A nanobody against a Methylocaldum PqqD family peptide chaperone

The starting design is a 125-residue nanobody (VHH) that sits across a strand and a neighbouring helix of its target, the HPr-rel-A system PqqD family peptide chaperone from an unclassified Methylocaldum. All structures and outcomes here are computed predictions, with no binding measured.

Target sequence: MTLRVVTLCSAARLKISPLWQDECVVFDAASCNTYAVPKLSAQILEMLQAEKELKTSTILAGINAKGDLDEQELIRVLDITLEEFQRLGLIEIIAS

Starting design: QVQLVESGGGSVQAGGSLRLSCAASGRTSSIFLMAWFRQAPGKERENVAVIRLLTGGTYYAESVKGRFTISRDNAKNTVYLQMNSLKPEDTAVYYCAASTSLILDLDNLGNMDYWGQGTQVTVSS

The two are predicted to dock like this:
Amino acid sequence: MTLRVVTLCSAARLKISPLWQDECVVFDAASCNTYAVPKLSAQILEMLQAEKELKTSTILAGINAKGDLDEQELIRVLDITLEEFQRLGLIEIIAS
Amino acid sequence: QVQLVESGGGSVQAGGSLRLSCAASGRTSSIFLMAWFRQAPGKERENVAVIRLLTGGTYYAESVKGRFTISRDNAKNTVYLQMNSLKPEDTAVYYCAASTSLILDLDNLGNMDYWGQGTQVTVSS
């Protein structure tokens, strides 16, 4: 896992709502786009809404609270999720 | 570097059932979403169903809810579409699609990375 600093984009205005099963809906008011994401991905955004800026190690620790997933798979999912959130303009990834 | 091959299409009378299969090959470990789309003559291609390969979470178009079921067999890298209570308006070419994204863009479901060649489903009244 690459250790980086992650922040919500300044333009992102997100509304996160539960959806069916282990899914959440994310509405980005800045783009008017709506996404369905796994609950884990929504937790990452919620953590960033609360703290504004987090290290990837802190995010990993937060989403691995129960230890239900294999750590290597969780790291892989986290890295992909952050890359995708960045591509969609929801977060920025800053080298630290 | 993912190939998708659909099978199971055919002709059936209204009220009948069909089961479509989509086998994925290649770098399938990069795939997180698989989906079925359909395109009827003279209409735009539309999403029918989506499944998350990691969790099994599913999404359905309103027009097929309660009649169609998407399912997966990860050991075979295959997804299925069980189509019950078929109607003439279900007649279309059905396409399998796959995505490397964990995020489903609900405003652009057709933004998939890989597409199959399609299989014809014809429902006669």

Numbering runs sequentially along each chain and follows no antibody scheme. In CDR3, the backbones of Leu104 and Leu106 pair with target strand residues Ala36 and Thr34, while Ile103 lies between that strand and the helix. In CDR2, Arg52 forms a salt bridge with target Glu23. CDR1 meets the target helix at Arg76 and Ile80. Each design below makes substitutions in the best binder so far, called the reference.

1. With Ser29→Ile, predicted binding is on par with the reference. This CDR1 residue hydrogen-bonds to target Arg76 through its backbone, which isoleucine does as well as serine. The larger side chain finds no new partner, and Ser29 stays.

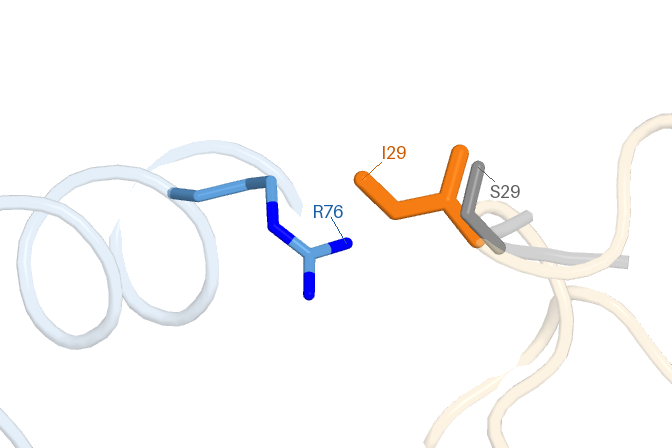
Ser29→Ile beside target Arg76, with the old side chain in gray, the new one in orange and target residues in blue. Only one of the repeated predictions is pictured each time, with dashes for its possible hydrogen bonds; the text counts only contacts that most of the models share.

2. Arg52→Glu is predicted to be highly detrimental to binding. Besides its salt bridge to target Glu23, the arginine hydrogen-bonds to the target's Ala36 backbone and lies against Val37 and Pro38. The glutamate design cannot be placed reliably, so its contacts are unknown. Putting a negative charge opposite Glu23 is a plausible cause, and Arg52 stays.

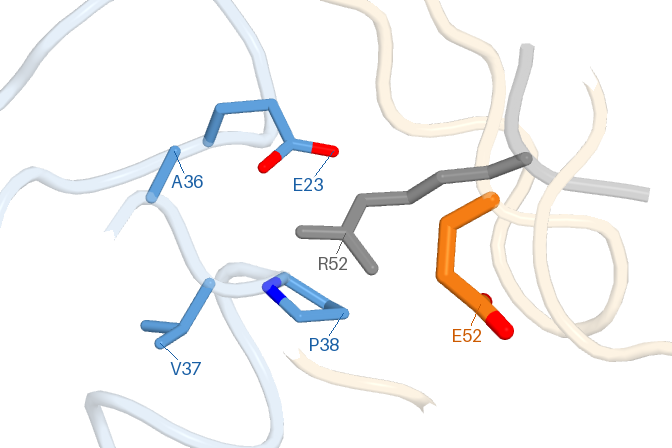
Arg52→Glu with target Glu23, Ala36, Val37 and Pro38.

3. After Leu106→Val, the binder is expected to hold the target more loosely than the reference does. Both residues pair with the backbone of target Thr34 and touch Tyr35 and Ala36, so the contacts do not explain the loss. The shorter valine may cover the strand less fully. Leucine is kept.

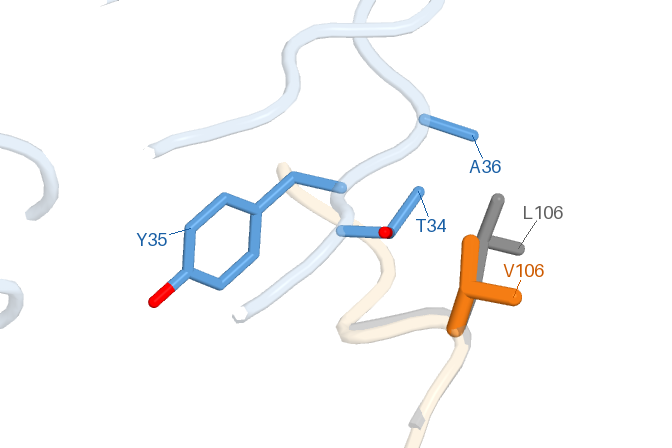
Leu106→Val with target Thr34, Tyr35 and Ala36.

4. Leu102→Phe gives tighter predicted binding than the reference. This CDR3 position keeps its contact with target Ile80 and its backbone hydrogen bond to Glu84, while leaving Val77 to rest against Pro38 and Glu84. Spanning the target's helix and strand may outweigh the losses elsewhere, which include CDR1's contacts with target Arg76. This design becomes the reference.

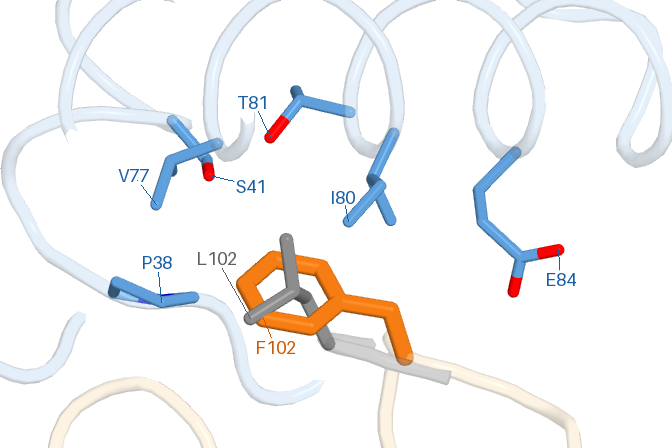
Leu102→Phe with target Pro38, Val77, Ile80 and Glu84.

5. Leu54→Arg is predicted to harm binding. In CDR2, leucine's packing against target Arg76 and Val77 gives way to a salt bridge with Glu73. Binder Phe102 and Ile103 also lose their backbone hydrogen bonds to target Glu84, although binder Ser101 gains a bond to it. The new interactions apparently fail to repay these losses, and the reference is unchanged.

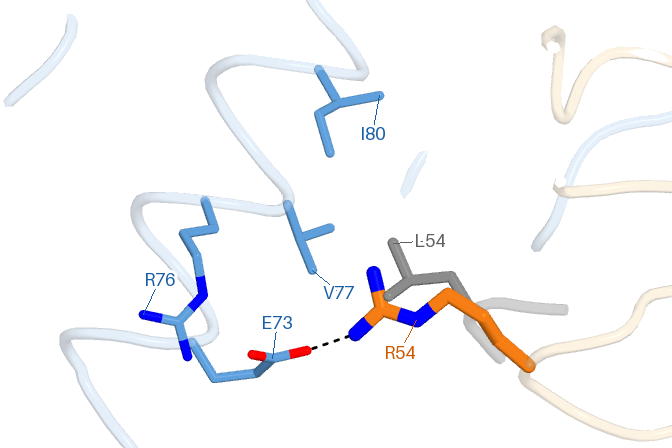
Leu54→Arg with target Glu73, Arg76, Val77 and Ile80.

6. After Asp105→Asn, the modelled binder holds on about as tightly as the reference. The two similarly shaped side chains both lie against target Tyr35, suggesting that charge matters little at this CDR3 position. Asp105 remains.

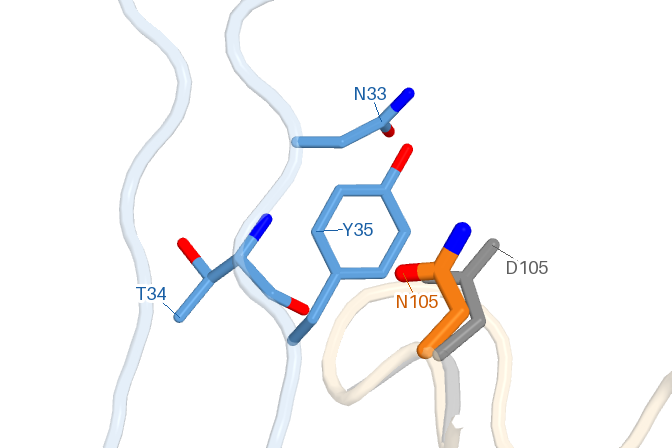
Asp105→Asn with target Asn33, Thr34 and Tyr35.

7. With Leu54→Arg + Gly57→Phe + Phe102→Leu, predicted binding is tighter than in the reference. In CDR2, where glycine only grazes target Glu23, Phe57 spreads over target Leu19, Trp20, Gln21 and Glu23, and binder Gly56 and Thr58 gain hydrogen bonds to Gln21. Arg54 trades leucine's packing for a salt bridge to target Glu73, though it sits near the like charge of target Arg76. Leu102 gives up target Pro38 and touches Ile80 and Thr81. The new aromatic contact is a plausible source of the gain, but no substitution is isolated here. All three pass into the new reference.

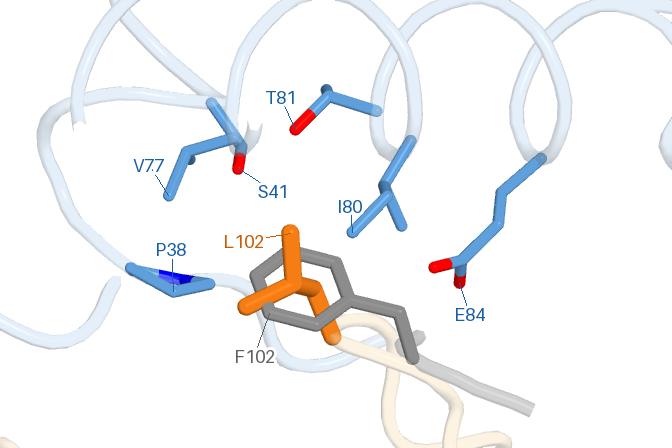
Phe102→Leu with target Pro38, Ile80, Thr81 and Glu84.

8. Phe57→Lys is expected to be strongly detrimental. Lysine still touches target Trp20 and Glu23 and hydrogen-bonds to the Gln21 backbone, but it misses Leu19. Binder Gly56 and Thr58 lose their backbone hydrogen bonds to this stretch. A flexible, charged chain seems a poor replacement for a flat ring, even beside an acidic residue, and Phe57 stays.

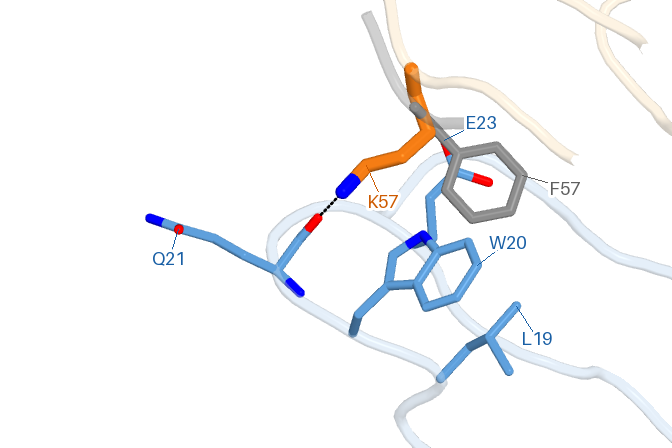
Phe57→Lys with target Leu19, Trp20, Gln21 and Glu23.

9. After Phe57→Asn, the binder is predicted to hold on more loosely than the reference. Asparagine hydrogen-bonds to target Glu23 and the Gln21 backbone but reaches neither Leu19 nor Trp20, and binder Gly56 and Thr58 each lose a bond to Gln21. Together with the lysine result, this suggests that polar bonds cannot replace hydrophobic cover here. Phenylalanine is retained.

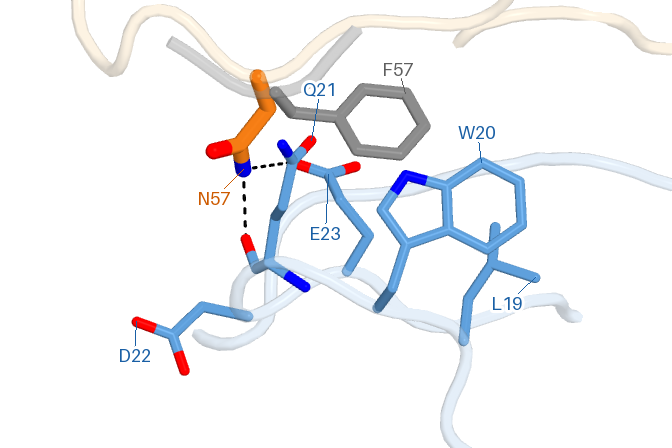
Phe57→Asn with target Leu19, Trp20, Gln21, Asp22 and Glu23.

10. Leu104→Phe leaves predicted binding far looser than in the reference. Both residues touch target Ala36 and pair with its backbone, so the local contacts do not account for the drop. In CDR2, Gly56 and Thr58 lose hydrogen bonds to target Gln21, hinting that the bulkier ring disturbs how the loops sit. Leu104 stays.

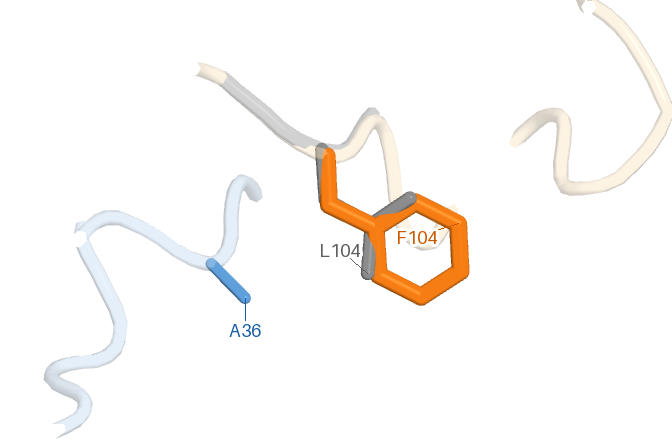
Leu104→Phe with target Ala36.

11. Gly56→Ser is predicted to be neutral for binding. Glycine's backbone hydrogen bond to target Gln21 disappears, and serine only brushes that residue. This bond alone therefore seems to contribute little. The reference keeps Gly56.

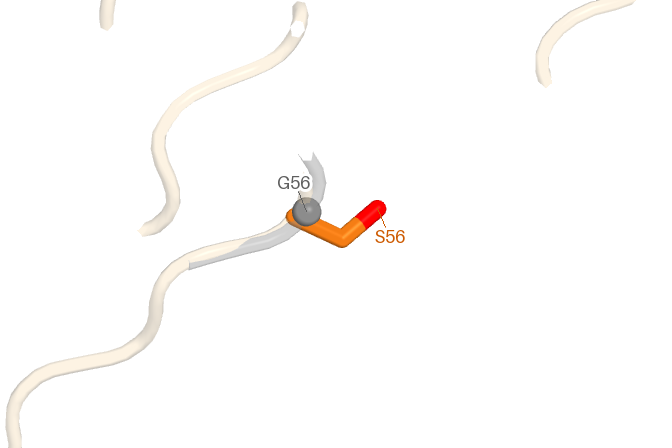
Gly56→Ser, with no target residue near enough to be drawn.

12. After Arg54→Tyr + Leu106→Tyr + Asp107→Glu, the modelled hold on the target is far looser than the reference's. Tyr54 loses the salt bridge to target Glu73 and finds no stable partner. Tyr106 still lies along the target strand but no longer pairs with Thr34. Glu107 loses aspartate's hydrogen bond to the Thr34 backbone and merely skims target Asn33. Binder Thr58 also loses its bonds to target Trp20 and Gln21. The drop cannot be assigned to any one substitution, and none is kept.

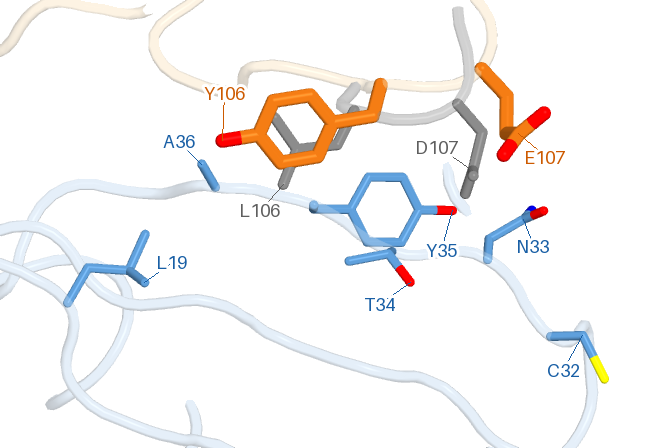
Leu106→Tyr + Asp107→Glu with target Asn33, Thr34, Tyr35 and Ala36.

13. With Ser29→Phe, computed binding is about level with the reference. As with isoleucine, the backbone hydrogen bond to target Arg76 persists and the side chain adds no contact, which probably explains the tolerance. Ser29 remains.

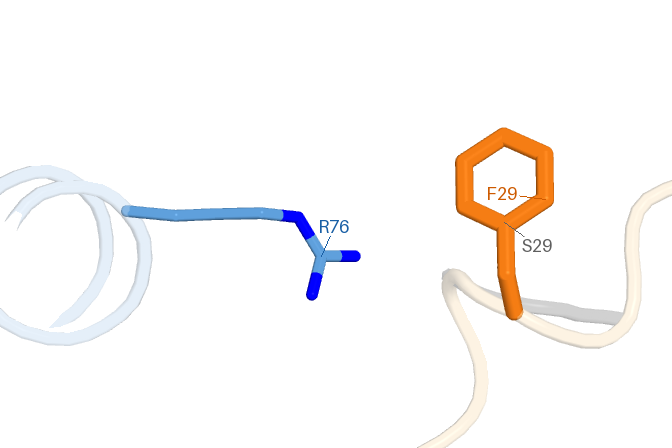
Ser29→Phe with target Arg76.

14. Leu102→Ala is expected to be detrimental to binding. Leucine's packing against target Ile80 and Thr81 is lost, along with its backbone hydrogen bond to Glu84, leaving only a glancing contact with target Pro38. A methyl group appears too small to fill the space beside the helix, and the substitution is dropped.

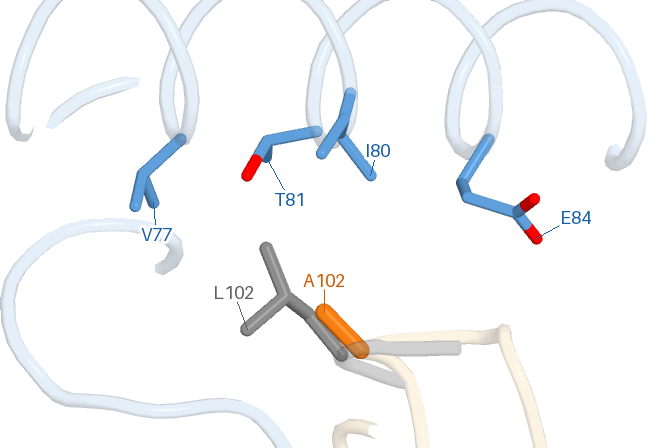
Leu102→Ala with target Val77, Ile80, Thr81 and Glu84.

15. After Asp105→Asn, now made in the reference carrying Arg54 and Phe57, the binder is predicted to hold on about as tightly as before. Contact with target Tyr35 persists, and binder Gly56 loses its bond to target Gln21 at no evident cost. Asp105 stays.

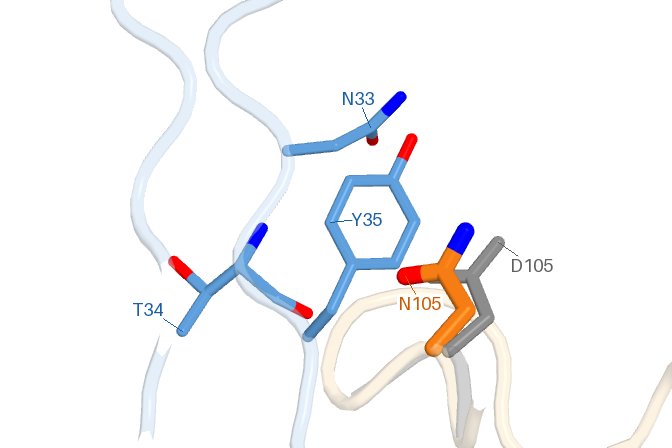
Asp105→Asn with target Asn33, Thr34 and Tyr35.

16. Leu102→Ile makes predicted binding tighter than in the reference. Isoleucine keeps the contact with target Ile80 and the backbone bond to Glu84, and exchanges Thr81 for Pro38 and Val77, while binder Ser101 loses its bond to Glu84. Like phenylalanine earlier, it rests against both Pro38 and the helix, suggesting that bridging these nonpolar surfaces helps. The substitution is kept.

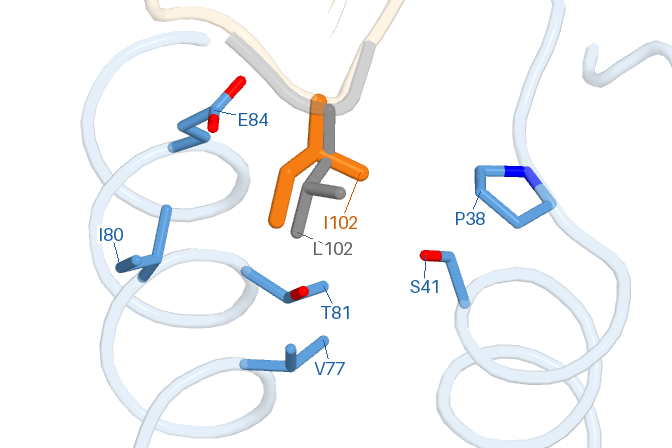
Leu102→Ile with target Pro38, Val77, Ile80, Thr81 and Glu84.

Design 16 is the best overall. It differs from the start by Leu54→Arg + Gly57→Phe + Leu102→Ile, its predicted binding is far better, and its interface is modelled with confidence.

Final design: QVQLVESGGGSVQAGGSLRLSCAASGRTSSIFLMAWFRQAPGKERENVAVIRLRTGFTYYAESVKGRFTISRDNAKNTVYLQMNSLKPEDTAVYYCAASTSIILDLDNLGNMDYWGQGTQVTVSS

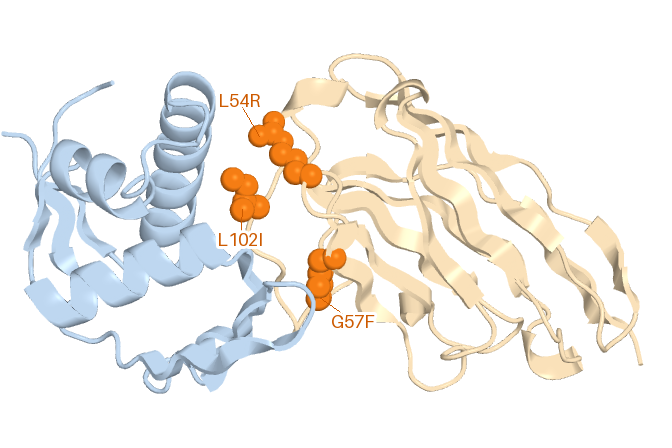
The whole final complex, with the target in pale blue, the binder in pale orange and the side chains that differ from the start as orange spheres.

Against this target, the predictions favor a CDR3 that pairs with the strand at Thr34 and Ala36, with leucine at binder positions 104 and 106. Position 102 does best with a sizeable hydrophobic side chain, isoleucine or phenylalanine, that reaches both target Pro38 and the helix around Ile80. Binder Ile103 nestles among target Tyr35, Val37, Phe85 and Leu88 but is never varied, and binder Asp107 is never varied alone.

In CDR2, the predictions favor arginine at 52, opposite target Glu23, and phenylalanine at 57, over target Leu19 and Trp20. The value of Arg54 is uncertain, since it is unfavorable alone and enters only with other substitutions. Binder positions 29, 56 and 105 tolerate the changes tried without benefiting. The predictions argue against an acid at 52, lysine or asparagine at 57, a very small residue at 102, phenylalanine at 104 and valine at 106.